The nanobody in this run covered a patch of bacteriohemerythrin, a bacterial oxygen-binding iron protein. The patch consisted of a short loop and the helical surfaces beside it, with hydrophobic side chains bordered by polar and charged ones. All structures and binding outcomes here were computational estimates, and none was measured.

Target sequence: MQRFAWTEQLQTGVPMIDIQHKELVCAVNDLADAIEQGRGSAAIKQLIAFMKYYAEWHFGNEESCAEKYQCPLAEVNRCAHKQFIEMIEELQQQYRDSQADAAIATQIHGKLADWLVNHIMKIDKQIGQHICAHASG

Starting nanobody: QVQLVESGGGLVQAGGSLRLSCAASGFTSSIETGAWYRQAPGKEREWVAAIIIDLNFIKYADSVKGRFTISRDNAKNTVYLQMNSLKPEDTAVYYCYVYYDQWYWGQGTQVTVSA

In silico complex, binder last:
Amino acid sequence: MQRFAWTEQLQTGVPMIDIQHKELVCAVNDLADAIEQGRGSAAIKQLIAFMKYYAEWHFGNEESCAEKYQCPLAEVNRCAHKQFIEMIEELQQQYRDSQADAAIATQIHGKLADWLVNHIMKIDKQIGQHICAHASG
Amino acid sequence: QVQLVESGGGLVQAGGSLRLSCAASGFTSSIETGAWYRQAPGKEREWVAAIIIDLNFIKYADSVKGRFTISRDNAKNTVYLQMNSLKPEDTAVYYCYVYYDQWYWGQGTQVTVSA
């Protein structure tokens, strides 16, 4: 399974957001490790639940910052975050319904990883650069 | 040299229409995100509309929904704001705000809506 290294390309320039994004990238890689090591469904369920909880908390922080600085992408970002949480909830249900099928766990990892990296690169970097330009002025 | 040229502002009667343009030059690639802000006298600058081009994702401030339309022409590297059913409350300096590798502000264009 694919792993994602934290690189400068993922940086938004806002330290709080970058630290939280780094934790989410680590969580995606931990999920891949758990699946490949055959650590069982309890570990996989716990990692997905952690990712959802941490993402919700992180999204709240990011949305508050975007609103505070009147970022042009604030509403777009809020909508994208809502869609991600709905996707995780659906994937959690699919995993339960499959009786913890390892192929479903691999599919969940791929969808979460792709979404996270694409969201950071296309939306969060623009928000971060907006915050940096207006916080220091 | 990166340049943003705003145009299309002016004086219009209430109920009228204007089309603002923000043409970008000196960039090596297309605009990724376009946005419009406005600032009325004595007020803070406020967001009006945004478009993320790759995602074709568009949002508007509640005060302008149904009256304003943001759009773009990628071949011309230009972002537009079509403003219909204009009200005196829409009187402001309108600024484009575009993203490539960073955010860039336009210099602003005056829109004045008379009663």

Residues are numbered sequentially along each chain, without an antibody numbering scheme. In the starting model, the target's loop residue Pro72 was surrounded by the binder's Ala35, Tyr37, Trp47, Ala50, Tyr97 and Trp103. The binder's CDR2 lay across target Glu75, Val76, Lys122 and Ile123, while CDR3 reached Gln126, Gln129 and His130. Every edit was made in the nanobody, and each variant was compared with the current lead, initially the starting design.

## Variant 1: Y97R and Y99F

The CDR3 edits Y97R and Y99F were strongly disfavored by the calculation. Binder Tyr97 had touched target Pro72, His130 and His134 and hydrogen-bonded to His130, while Tyr99 had rested against Gln126 and Gln129. The variant could not be placed reliably on the target, and the effects of the two edits could not be separated.

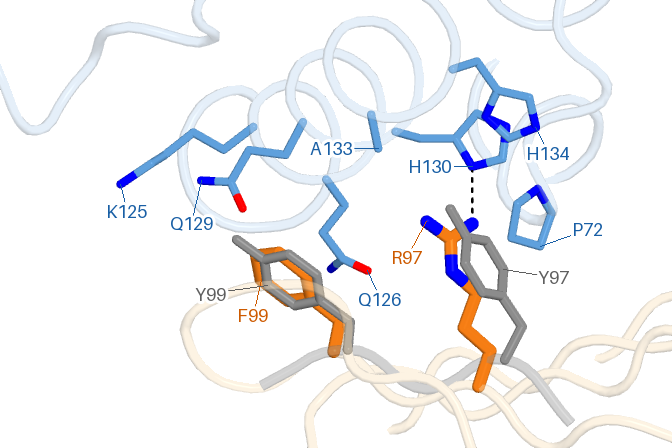
Y97R and Y99F near target Pro72, Gln126, Gln129 and His130, with old side chains in gray, new ones in orange and target residues in blue. Only one of the repeated predictions is pictured each time, with dashes for its possible hydrogen bonds; the text goes by what most predictions agree on, which may be fewer bonds.

## Variant 2: K59L

The calculation disfavored K59L, in CDR2. Binder Lys59 had lain along target Glu75, Val76 and Cys79, whereas leucine reached only Glu75 and Val76. A branched hydrocarbon probably suited the neighborhood of an acid less well than a long side chain with a polar tip.

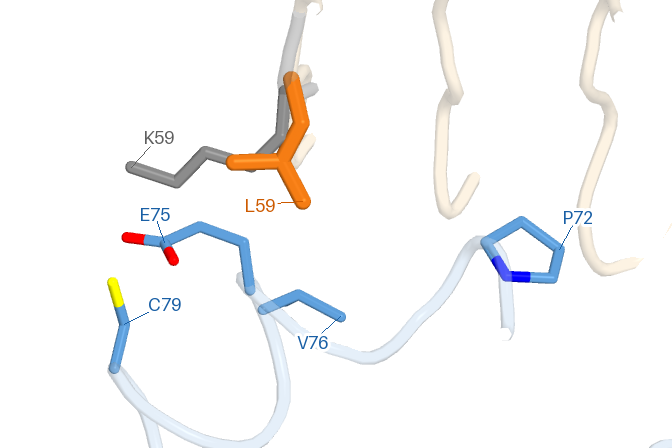
K59L beside target Glu75, Val76 and Cys79.

## Variant 3: I52N

I52N, also in CDR2, was favored and became the current lead. Binder Ile52 had contacted target Leu73, Val76 and Ile123, while asparagine only grazed Gln126. Elsewhere, binder Glu32 gained a hydrogen bond to Gln126, the Trp47 backbone gained one to Gln70, and Phe57 reached Leu73. The binder's Asp54 lost its salt bridge to Lys122, and Lys59 left Val76. Since Asn52 itself touched so little, the benefit may have come from letting its neighbors settle differently.

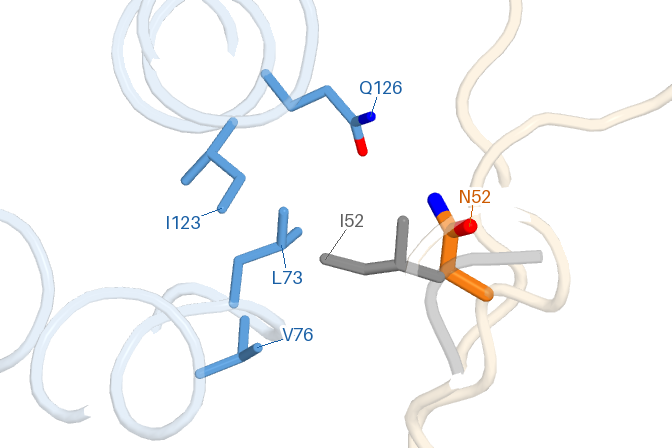
I52N with target Leu73, Val76, Ile123 and Gln126.

## Variant 4: E32D and L55F

Combining E32D in CDR1 with L55F in CDR2 was disfavored. Binder Asp32 kept the hydrogen bond to target Gln126, and Phe55 met Lys122 and Ile123 as leucine had. However, binder Lys59 lost a salt bridge to Glu75, and Trp103 lost contact with Leu73. Either the shorter acid or the bulkier ring could have shifted the fit.

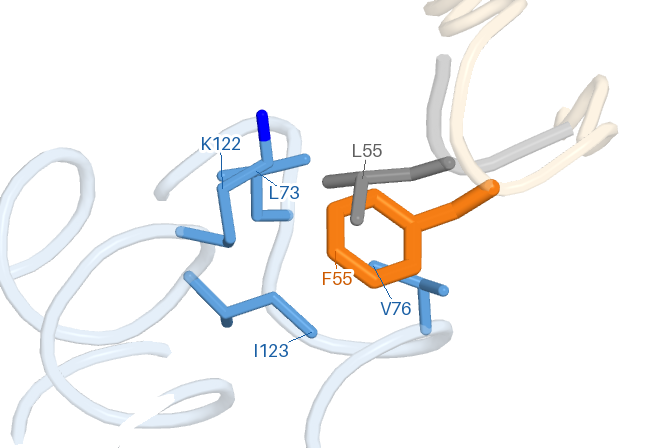
L55F near target Lys122 and Ile123.

## Variant 5: F57H

The CDR2 edit F57H was disfavored by the calculation. Binder Phe57 had covered target Leu73 and Val76, but histidine retained only Val76. Also lost were the binder's Arg45 backbone hydrogen bond to Gln70, Leu55 contact with Lys122 and Lys59 salt bridge to Glu75. The smaller, more polar ring was probably a poorer partner for this hydrophobic surface.

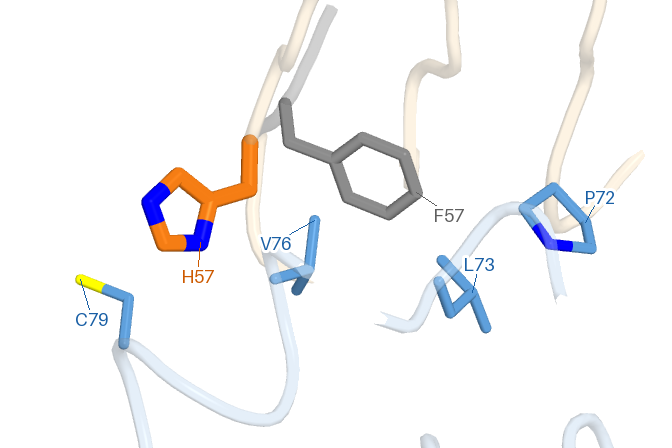
F57H beside target Leu73 and Val76.

## Variant 6: Y99V

On its own, Y99V was strongly disfavored. Binder Tyr99 had lain against target Gln126 and Gln129, and with valine there the prediction gave no dependable binding arrangement. A short, branched side chain presumably could not replace the broad surface that tyrosine offered these amides.

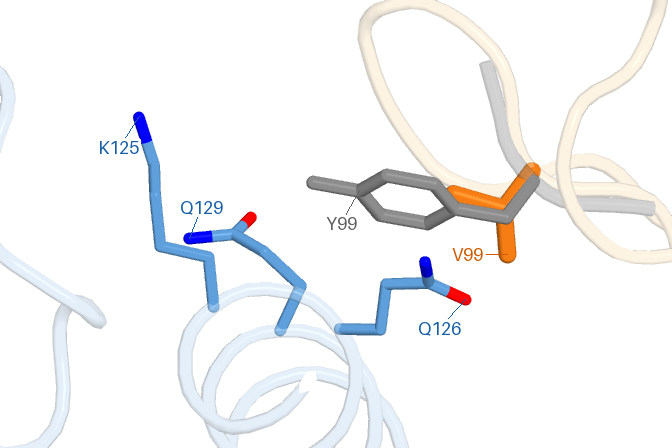
Y99V, laid onto the earlier design's pose, near target Gln126 and Gln129.

## Variant 7: L55G and F57L

The calculation disfavored L55G together with F57L. Glycine gave up binder Leu55's contacts with target Lys122 and Ile123, and Leu57 kept Val76 but not Leu73. Binder Lys59 regained Val76, while Trp103 lost Leu73. Both edits removed hydrophobic bulk from CDR2, a plausible cause, though neither could be blamed individually.

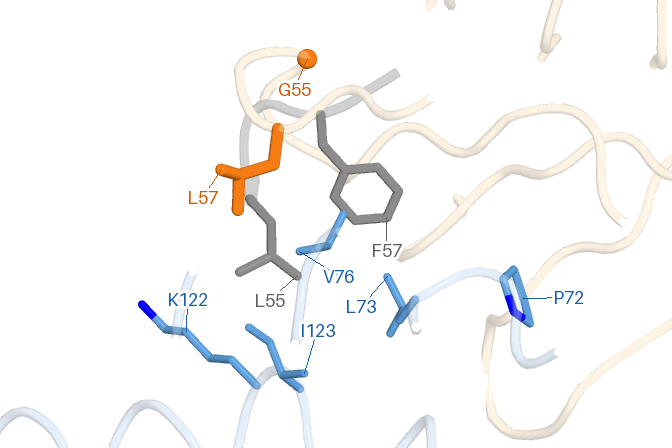
L55G and F57L with target Leu73, Val76, Lys122 and Ile123.

## Variant 8: T33S

T33S, in CDR1, was favored and joined I52N in the current lead. Like threonine, binder Ser33 touched target Leu73 and hydrogen-bonded to Gln126. Binder Trp47 gained a hydrogen bond to the Pro72 backbone and contact with Glu75, and Asn52 now hydrogen-bonded to the Lys122 backbone. In exchange, Ala35 left Pro72, and the Arg45 and Trp47 backbones lost their bonds to Gln70. Removing a methyl group while keeping the hydroxyl apparently let the binder seat differently.

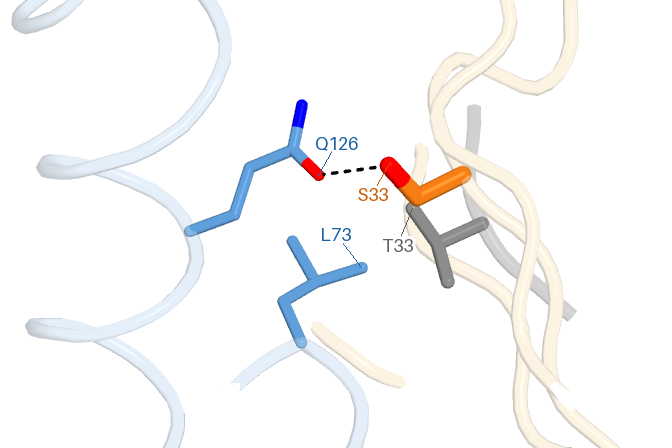
T33S next to target Leu73 and Gln126.

## Variant 9: E32H and G34A

The CDR1 pair E32H and G34A was favored, and both edits were carried into the current lead. Binder His32 only brushed target Gln126, to which glutamate had hydrogen-bonded, and residue 34 made no consistent contact as either glycine or alanine. Binder Ala35 returned to Pro72, while Lys59 left Cys79 and Asp54 lost a salt bridge to Lys122 that had reappeared in the preceding lead. These contacts did not explain the improvement or show which edit produced it.

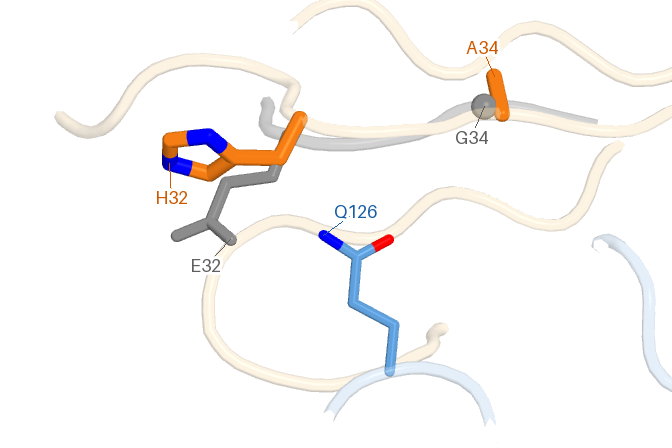
E32H and G34A near target Gln126.

## Variant 10: F57S and K59D

F57S with K59D was disfavored by the calculation. In the current lead, binder Phe57 spanned target Val76, Cys79, Ala80, Gln83 and Ile123, whereas serine scarcely reached Val76. Binder Asp59 lost lysine's contact with Val76 and put a negative charge next to target Glu75. Lost packing and charge repulsion could each have contributed.

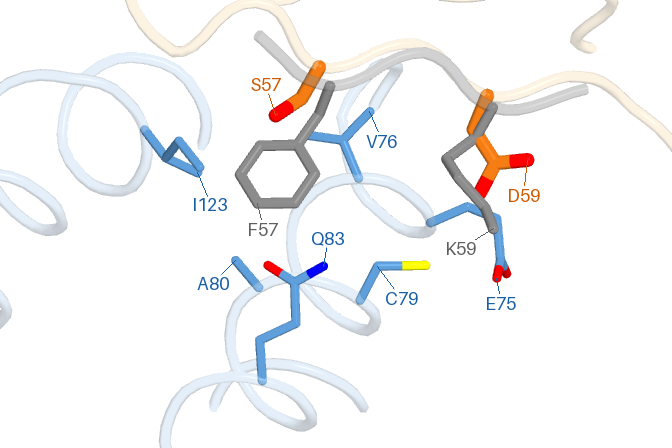
F57S and K59D with target Glu75, Val76, Cys79, Ala80, Gln83 and Ile123.

## Variant 11: S33T

The calculation strongly disfavored S33T, which restored the starting residue. Binder Thr33 still touched target Leu73 and hydrogen-bonded to Gln126. Around it, binder Ala50 gained Pro72, but Phe57 lost Ile123, Gln102 lost Gln129 and Trp103 lost Leu73. Serine had now been preferred in two backgrounds, suggesting that the extra methyl group disturbed the wider fit even when local contacts survived.

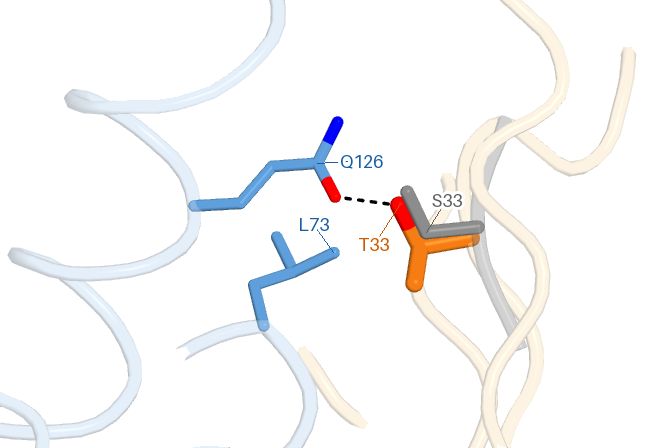
S33T next to target Leu73 and Gln126.

## Variant 12: Q102H

Q102H, in CDR3, was neither favored nor disfavored, and the current lead was kept. Binder His102 lay against target Gln129 just as glutamine had. This contact seemed to accept either polar side chain.

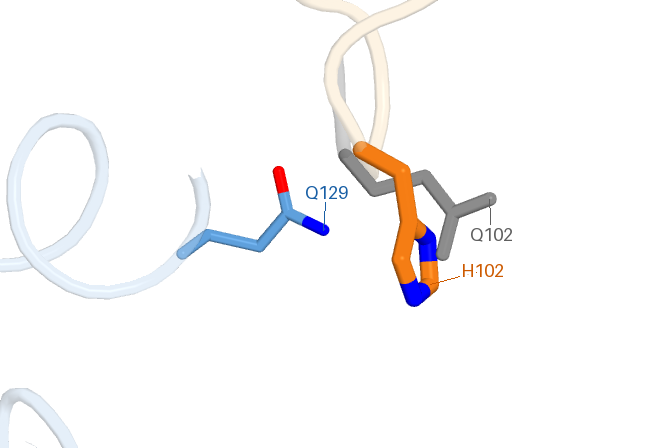
Q102H beside target Gln129.

## Variant 13: L55V

Shortening binder Leu55 with L55V was disfavored. Valine still contacted target Lys122 and Ile123, but the nearby binder Phe57 lost Ile123. Leucine's length and shape may have helped both CDR2 residues fit against this helix, consistent with the earlier paired variants that carried phenylalanine or glycine here.

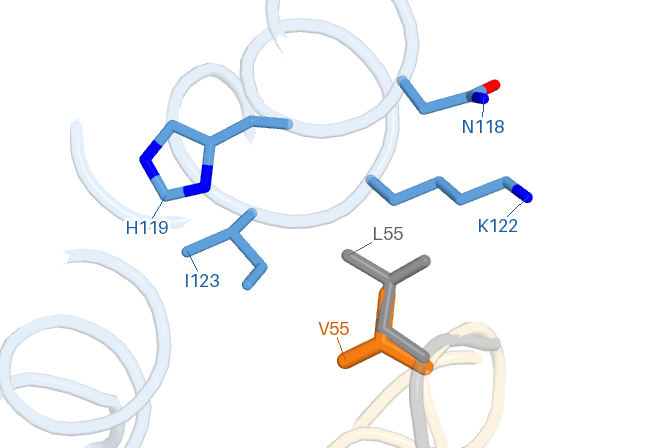
L55V with target Asn118, His119, Lys122 and Ile123.

## Variant 14: D54E and Y99T

D54E in CDR2 plus Y99T in CDR3 was strongly disfavored. Binder Asp54 had rested against target Lys122, and Tyr99 against Gln126, but the variant's position on the target was too uncertain to assign new contacts. Given the Y99V result, losing the tyrosine could have been enough, so little was learned about glutamate at 54.

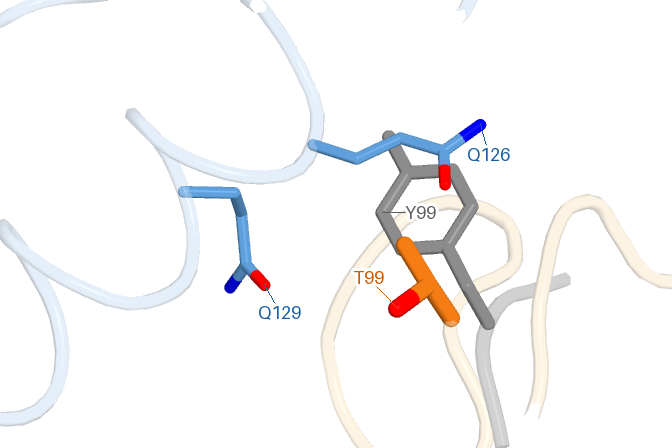
Y99T, laid onto the earlier design's pose, near target Gln126 and Gln129.

## Variant 15: K59Q

The calculation was essentially indifferent to K59Q, so lysine stayed. Binder Gln59 kept the contacts with target Glu75 and Val76 and added Cys79. A positive charge therefore appeared dispensable here, provided the side chain remained long and polar.

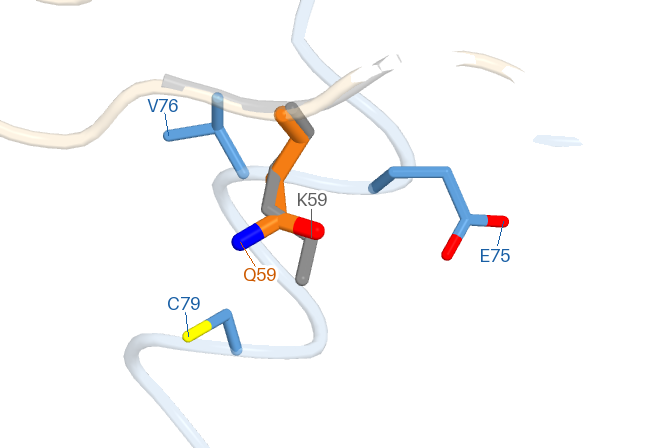
K59Q beside target Glu75, Val76 and Cys79.

## Variant 16: Y97T and Y99P

Together, Y97T and Y99P were strongly disfavored by the calculation. Binder Tyr97 had contacted target Pro72 and hydrogen-bonded to His130, and Tyr99 had contacted Gln126. No trustworthy model of the complex emerged without them. Both rings were gone, and proline may also have distorted the CDR3 backbone, but these effects were not separable.

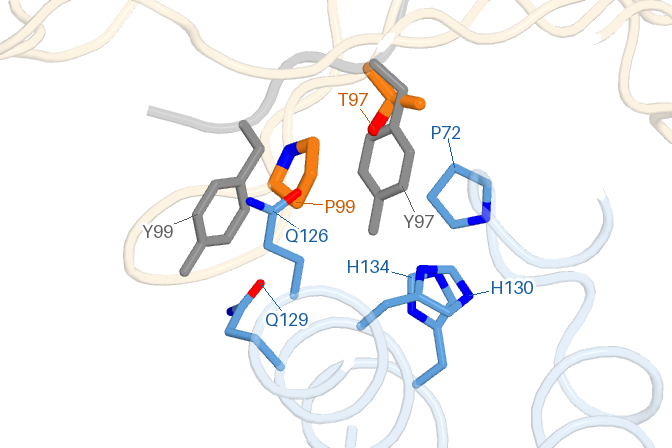
Y97T and Y99P, laid onto the earlier design's pose, with target Pro72, Gln126 and His130.

## Variant 17: Y97F

Y97F, which removed only a hydroxyl, was disfavored. Binder Phe97 stayed against target Pro72 but lost both the hydrogen bond and the packing with His130. Binder Trp47 also left Pro72 and Trp103 left Gln129, while Lys59 gained Cys79. The hydroxyl probably helped tie this part of CDR3 to the histidine.

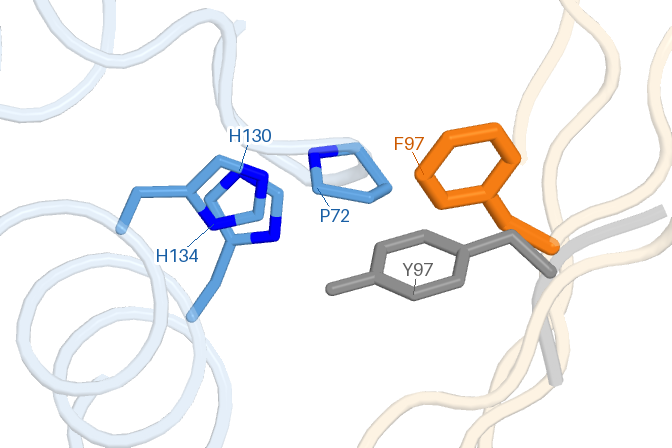
Y97F with target Pro72, His130 and His134.

## Variant 18: D54Y

The calculation strongly disfavored D54Y. Binder Tyr54 still touched target Lys122, but Leu55 lost that residue and Phe57 lost Ile123, while Lys59 gained Cys79. The large ring may have displaced its CDR2 neighbors, and it also removed a negative charge that complemented the lysine.

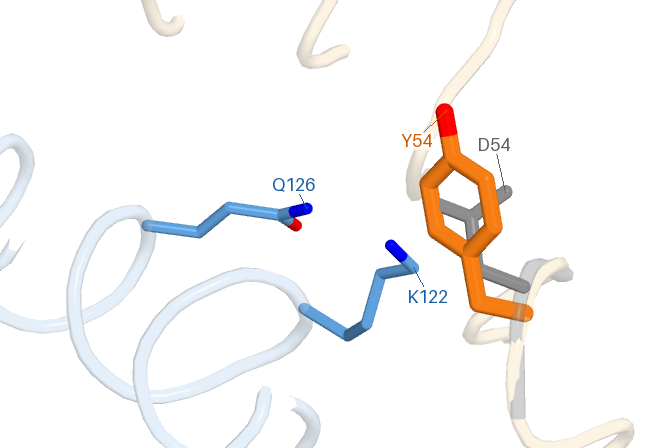
D54Y near target Lys122 and Gln126.

## The final design

The best design overall was variant 9, carrying E32H, T33S, G34A and I52N. The calculation strongly favored it over the starting nanobody and predicted its interface with confidence.

Final nanobody: QVQLVESGGGLVQAGGSLRLSCAASGFTSSIHSAAWYRQAPGKEREWVAAINIDLNFIKYADSVKGRFTISRDNAKNTVYLQMNSLKPEDTAVYYCYVYYDQWYWGQGTQVTVSA

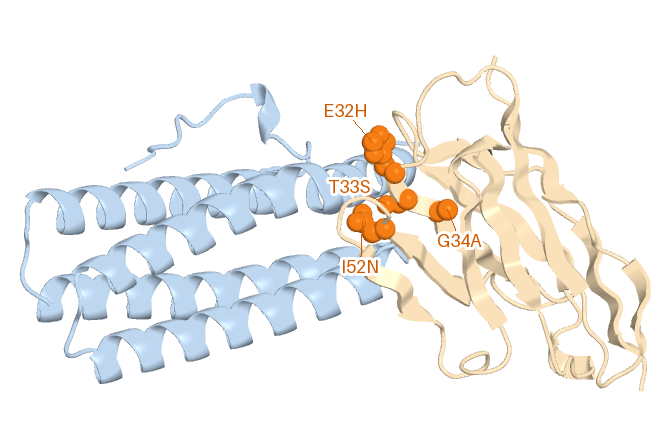
The whole final complex, with the target in pale blue, the binder in pale orange and side chains that differ from the start as orange spheres.

## What the predictions favored on this target

The modelled interface centered on target Pro72, enclosed by the binder's Ala35, Tyr37, Trp47, Tyr97 and Trp103. Tyr37 and Trp47 also hydrogen-bonded to the target loop's backbone, and Trp103 extended to Leu73, Gln126, Gln129 and His130. Of these binder residues only Tyr97 was varied, and the predictions favored keeping its hydroxyl for His130. They also favored tyrosine at binder position 99, against target Gln126. Every variant lacking it failed to give a reliable complex, although only valine was tested alone.

In CDR2, the predictions favored phenylalanine at 57 over the target surface around Val76 and Ile123, leucine at 55 against Lys122 and Ile123, and aspartate over tyrosine at 54 beside Lys122. Position 59, next to target Glu75, suited a long polar residue, either lysine or glutamine. Position 102 accepted glutamine or histidine against Gln129.

Smaller or more polar residues were favored at two binder sites: serine over threonine at 33, facing target Leu73 and Gln126, and asparagine over isoleucine at 52, which came to hydrogen-bond to the Lys122 backbone. His32 and Ala34 were supported only as a pair. The predictions argued against replacing the CDR3 tyrosines, shrinking the hydrophobic residues at 55 and 57, adding bulk at 33 or 54, and putting leucine, or probably an acid, at 59.